# Mutations in a minibinder against a YdhG-like protein

A tryptophan sits in a loop of our target, its broad indole ring flanked in sequence by a methionine and a lysine. Around it lie strands bearing small polar side chains, and loops carrying histidines and more lysines. The target is a YdhG-like domain-containing protein from Actinomycetes, and the binder is a helical miniprotein of 63 residues.

Target sequence: MSEAEVTEYIDSQDEPKRSTLEAVRRIILQIEPNLEQVIMWKSAQFKFNGKIVVGLCAHKNHLSFSTPSADVLESLATDLDEYVTSKNSFQFASGQPLPKSLVSKIVKLRIAELT

Starting binder: VTKEEKERLAEAAEIVVDILEEVTDDDNLIQEVYNSAMIVYSNDAYYDEGRRLVIRVARMIAQ

All the structures and outcomes we discuss come from computation, and none has been measured. At the start, the binder's first helix faces target K42, while its second helix runs from the target's H59 loop, across the strands, toward the tryptophan, W41. Each mutant is made from the best design so far, which we call the parent sequence, and is compared with it. Mutations are always in the binder.

1. We begin in the first helix with E21S. The glutamate forms a salt bridge with target K42. The mutation is predicted to be tolerated, with no real gain, so the parent sequence stays. Serine only grazes the lysine. Binder D18 also pairs with K42, which may make this glutamate dispensable.

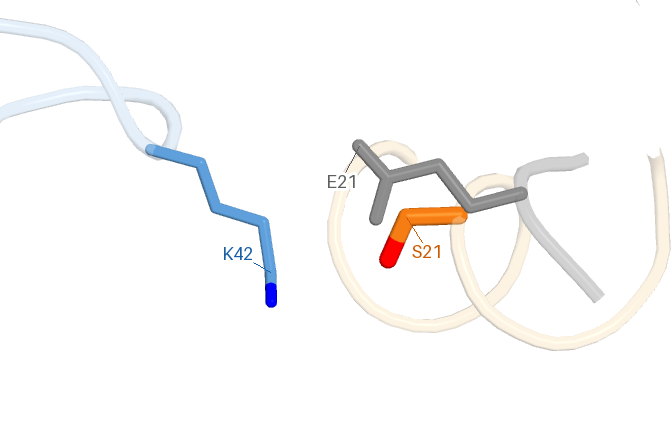
E21S beside target K42, with the old side chain in gray, the new one in orange and the target's residues in blue. Dashes in these pictures mark polar contacts in a single prediction; the text counts only contacts that most of the models share.

2. Y41I changes a second-helix tyrosine that lies against target M40, W41 and I52 and hydrogen bonds to K47. Computed binding goes down, and we keep the tyrosine. The mutant cannot be placed reliably on the target. A short, branched isoleucine probably cannot cover the same surface, and it has no hydroxyl to offer the lysine.

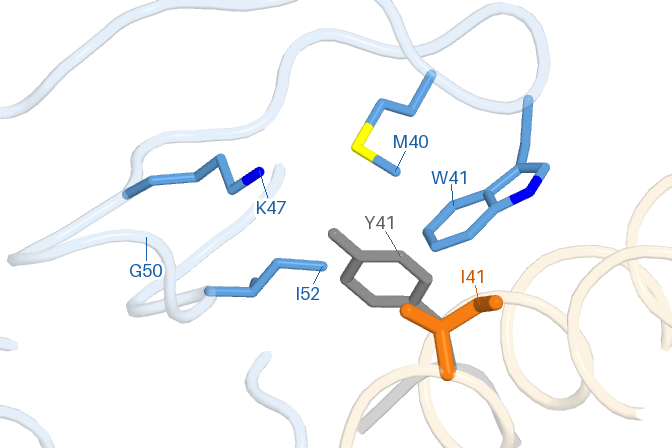
Y41I among target M40, W41, K47, G50 and I52.

3. In the third helix, Y46N replaces a tyrosine that just brushes target K87. Predicted binding is about the same, and the mutation is not kept. Asparagine makes no lasting contact with the target, but in this parent sequence there seems to be little to lose.

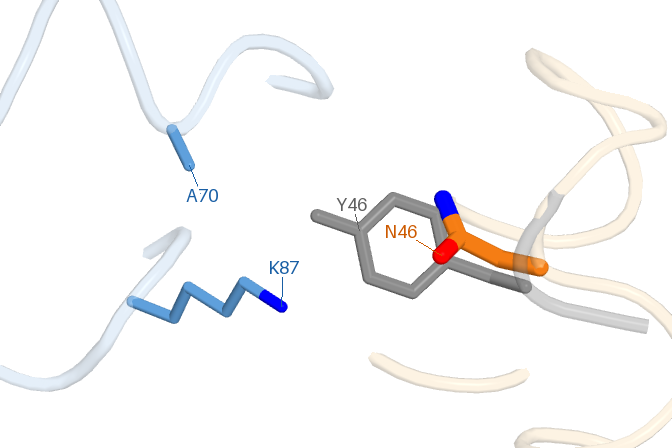
Y46N with target A70 and K87.

4. D27L sits at the beginning of the second helix. The aspartate nestles against the target loop from H59 to H62, hydrogen bonding to the backbone of K60 and N61 and to the N61 side chain. This mutation is predicted to be damaging and is set aside. No dependable arrangement of the complex emerges, plausibly because a leucine side chain cannot accept the loop's hydrogen bonds.

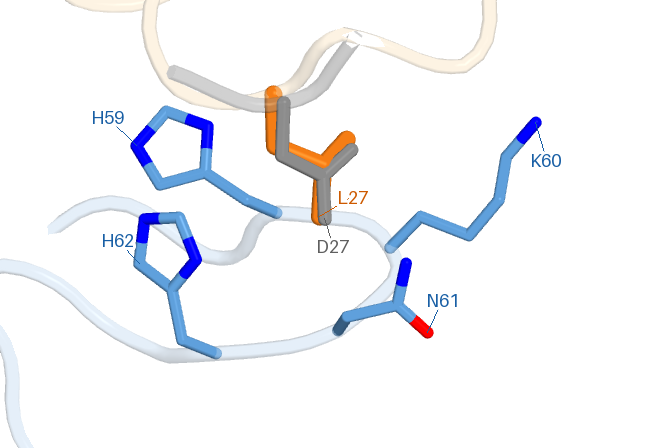
D27L, laid onto the parent sequence's pose, with target H59, K60, N61 and H62.

5. One turn along, Q31T alters a glutamine that touches target H59 and S64 and hydrogen bonds to H62, S89 and Q91. The change is expected to hurt, so glutamine stays. The mutant's position on the target is uncertain. Threonine is polar too, but it is probably too short to reach these partners, and its branching suits a helix poorly.

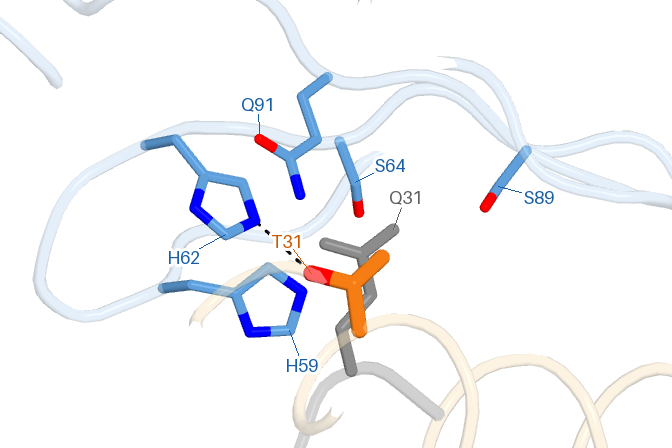
Q31T facing target H59, H62, S64, S89 and Q91.

6. D48E lengthens a third-helix aspartate that has no regular partner on the target. Computed binding holds level, leaving the parent sequence as it is. Glutamate finds no partner either, and keeping the same charge away from the interface presumably changes little.

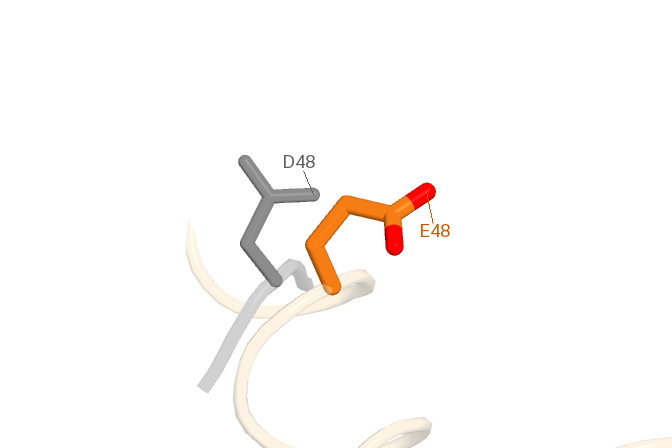
D48E, with no target residue near enough to be drawn.

7. With D27Q we return to the aspartate that hydrogen bonds to target K60 and N61. The mutation is predicted to destabilize the complex and is dropped. We have no trustworthy pose to inspect. Since glutamine can form hydrogen bonds, polarity alone appears insufficient: the loop may favor aspartate's short reach, its negative charge, or both.

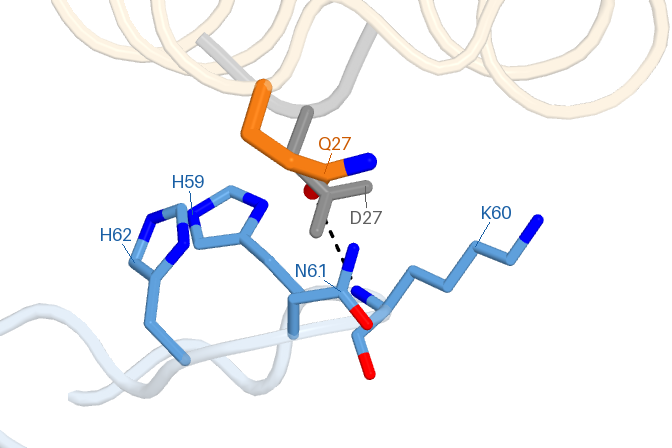
D27Q at the target loop of H59, K60, N61 and H62.

8. N35M replaces an asparagine in the middle of the second helix that hydrogen bonds to target S89. The prediction is neutral, and asparagine remains. Methionine rests against target S66, N88 and S89, while binder E21 adds packing with target K42. The extra packing may roughly repay the lost hydrogen bond.

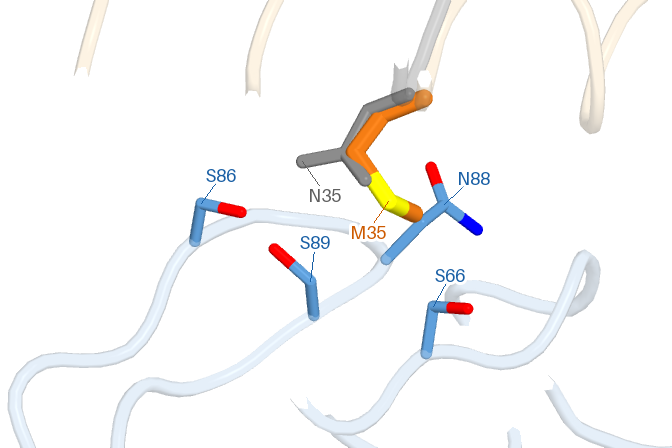
N35M near target S66, S86, N88 and S89.

9. Next door, Y34Q changes a tyrosine that leans on target W41 and C57. Computed binding goes up sharply, and this mutant becomes the parent sequence. Glutamine hydrogen bonds to the backbone of W41. The first helix gains contacts too: the backbone of binder A10 hydrogen bonds to W41, and binder E14 meets target M40 and bonds to the W41 backbone. A reasonable inference is that the slimmer amide satisfies the loop's polar backbone and lets the first helix settle where the bulky ring hindered it.

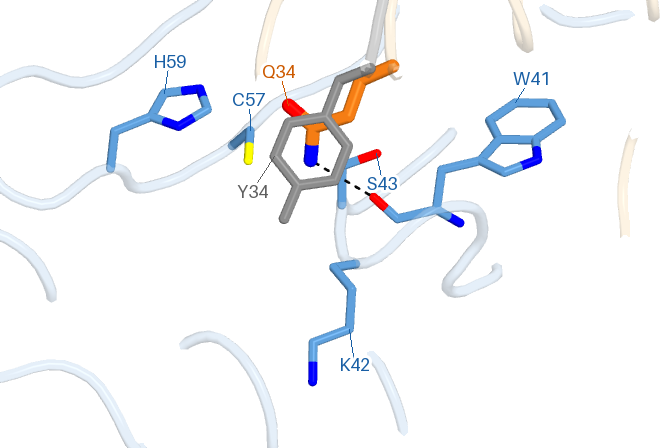
Y34Q with target W41, K42, S43, C57 and H59.

10. A37L enlarges a second-helix alanine that touches target W41. It is predicted to be tolerated without benefit, so we retain alanine. Leucine also lies against the tryptophan, but the backbone hydrogen bond from binder A10 to W41 disappears. Any value in the added bulk may be offset by that disturbance.

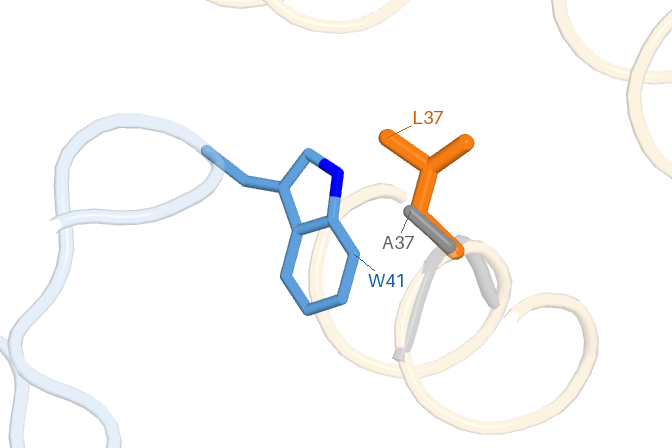
A37L beside target W41.

11. I39L swaps a second-helix isoleucine, in contact with target N88, for its isomer. This is predicted to be advantageous, and we carry it forward. Leucine reaches target P68 as well as N88, and binder N35 gains hydrogen bonds to target S86 and, through its own backbone, to N88. Elsewhere, binder Q31 shifts its packing from target S64 to H59, and binder M38 leaves target W41. Branching farther from the backbone probably fits this surface better, and it also favors the helix.

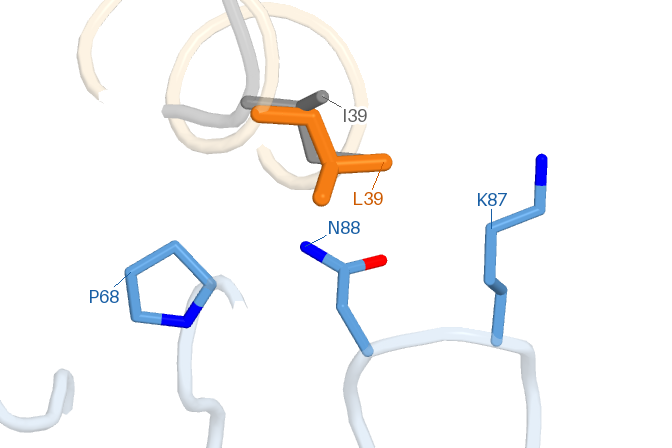
I39L with target P68, K87 and N88.

12. Y46Q revisits the third-helix tyrosine, which now rests against target K87. Here computed binding goes down, and tyrosine stays. Glutamine has no persistent target contact. Binder N35 loses its hydrogen bonds to target S86 and N88, and binder Q34 loses one it has been making to target H59, although binder M38 regains target W41. Why was asparagine tolerated earlier? The ring was then hardly touching K87, so it may matter only once it lies along the lysine.

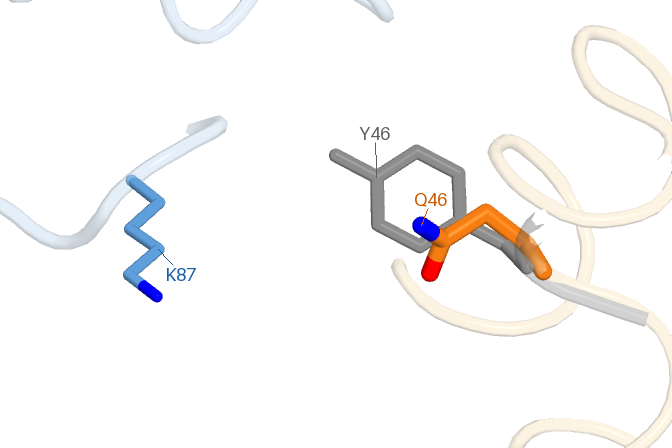
Y46Q beside target K87.

13. We now see D27L in the current parent sequence, where the aspartate touches target H59, K60 and H62 and hydrogen bonds to K60 and N61. It is again predicted to be damaging and is not adopted. This time we have a pose: leucine contacts K60 and H62 without the hydrogen bonds. Also gone are the salt bridge from binder D25 to target K60 and the bonds from binder N28 and Q31 to target Q91 and S89, respectively. Aspartate seems to position this whole end of the helix.

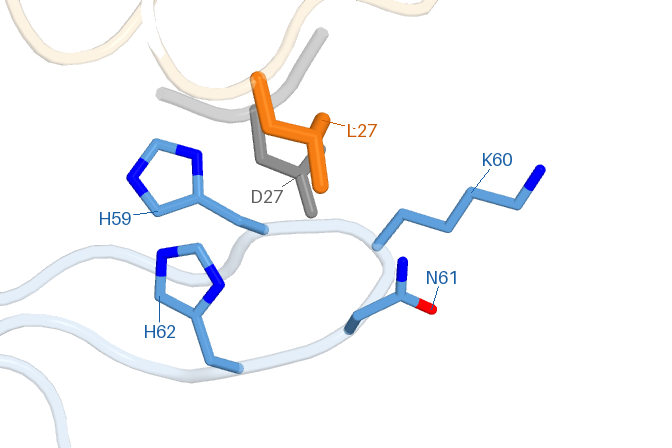
D27L with target H59, K60, N61 and H62.

14. Back in the first helix, A10L changes an alanine whose backbone hydrogen bonds to target W41. The mutation is predicted to stabilize the complex and joins the parent sequence. Leucine now meets the tryptophan with its side chain. Binder I30 takes up contact with target H59, binder Q31 moves from H59 back to S64, and binder Y41 gains a hydrogen bond to the backbone of target G50. Covering more of the indole with a nonpolar group is the likely benefit.

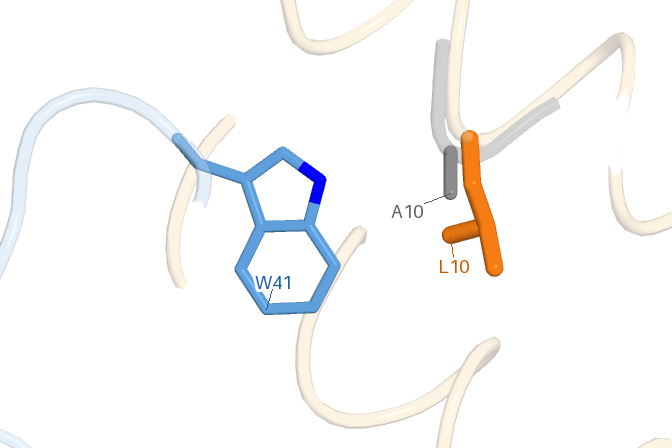
A10L next to target W41.

15. Q31L replaces the glutamine that touches target S64 and hydrogen bonds to H62, S89 and Q91. Computed binding scarcely moves, and the parent sequence stands. Leucine packs against target H59, S64 and Q91, while binder I30 and Q34 lose their contacts with H59. Set beside threonine, this suggests that filling the space can substitute for hydrogen bonding, though the two mutants have different parent sequences.

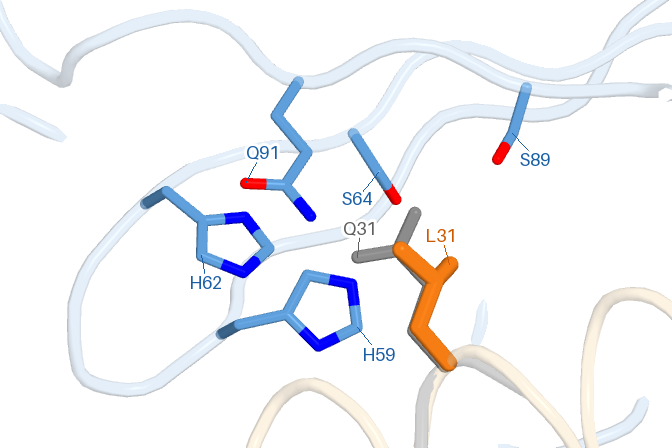
Q31L among target H59, H62, S64, S89 and Q91.

16. A13F puts an aromatic ring in place of a first-helix alanine at the fringe of target W41. It is expected neither to help nor to hurt, and we leave it out. Phenylalanine still only skims the tryptophan, and binder L10 loses its packing there. The contacts do not explain why that loss carries no apparent cost.

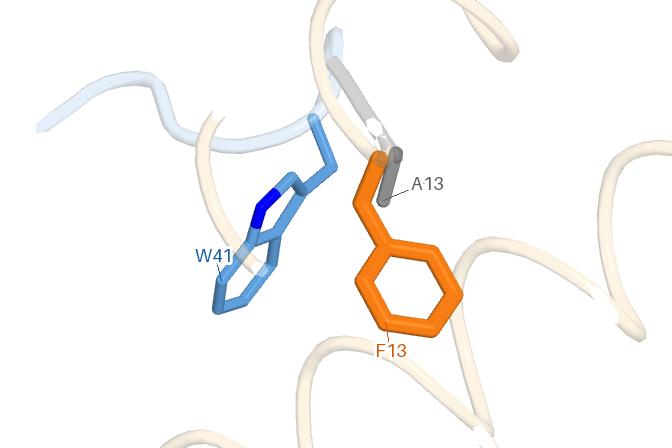
A13F near target W41.

17. S42A removes the hydroxyl from a serine, late in the second helix, that sits against target P68. The change is predicted to be tolerated but brings no advance, so serine remains. Alanine keeps the proline contact, which suggests that the hydroxyl contributes little.

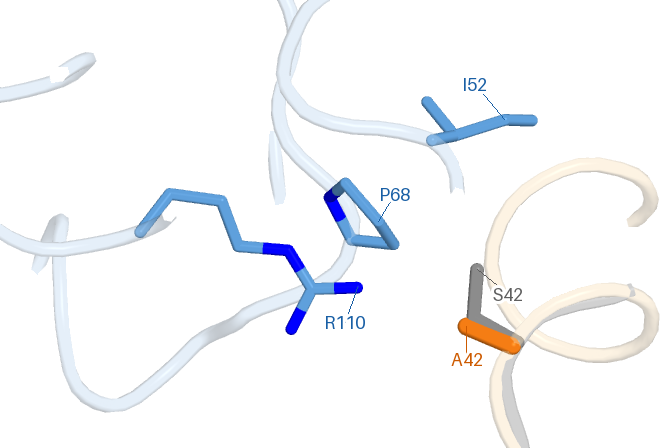
S42A with target I52, P68 and R110.

18. I30M exchanges a second-helix isoleucine that rests on target H59. Predicted binding is essentially unchanged, and we keep isoleucine. Methionine makes only glancing contact with the histidine, and binder Q31 shifts onto it from target S64. Hydrogen bonds from binder N28 to target Q91 and from binder Q34 to target H59 are lost. This region may accommodate several nearly equivalent arrangements.

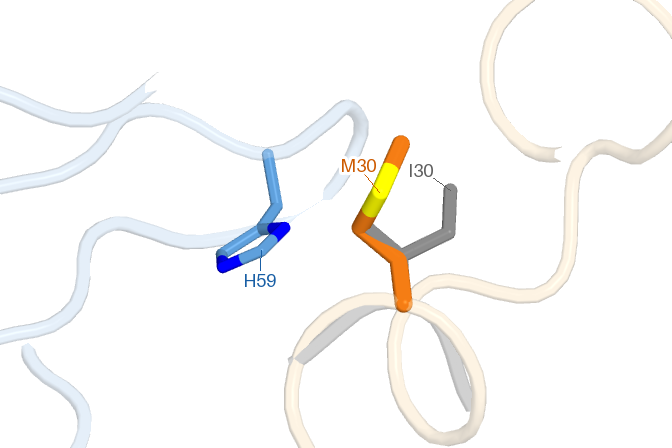
I30M beside target H59.

The best design of the series is Y34Q/I39L/A10L. Its interface is modelled with confidence, and its computed binding is far better than that of the starting binder.

Final binder: VTKEEKERLLEAAEIVVDILEEVTDDDNLIQEVQNSAMLVYSNDAYYDEGRRLVIRVARMIAQ

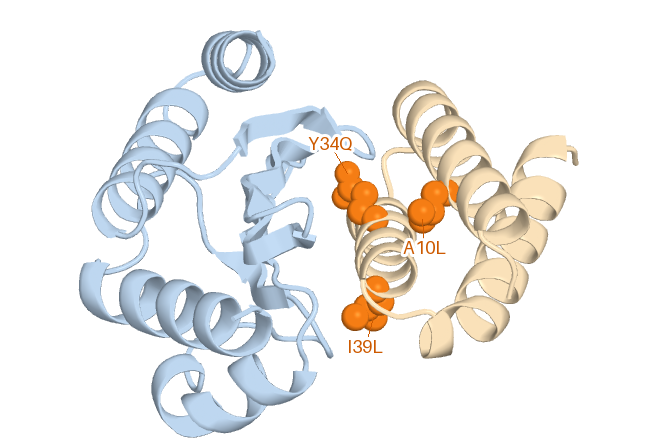
The whole final complex, with the target in pale blue, the binder in pale orange and the side chains of Y34Q/I39L/A10L as orange spheres.

So what does this target want from a binder? Around target W41, the predictions favor nonpolar cover for the ring and polar partners for the backbone. On the binder, that means leucine at 10, glutamine in preference to tyrosine at 34, and E14 alongside. They also favor tyrosine over isoleucine at binder position 41, where the ring spans target M40, W41 and I52 and the hydroxyl can reach K47. Extra bulk at binder positions 13 and 37 brings no predicted gain.

At the target loop from H59 to H62, the predictions favor aspartate at binder position 27 and argue against leucine or glutamine there. Position 31 appears to need reach, with glutamine or leucine acceptable and threonine best avoided. Toward target P68, K87 and N88, they favor leucine at binder position 39 and, with that in place, keeping the tyrosine ring at 46. Binder positions 21, 30, 35, 42 and 48 each accept the substitution tried, so the modelled interface leaves more freedom there.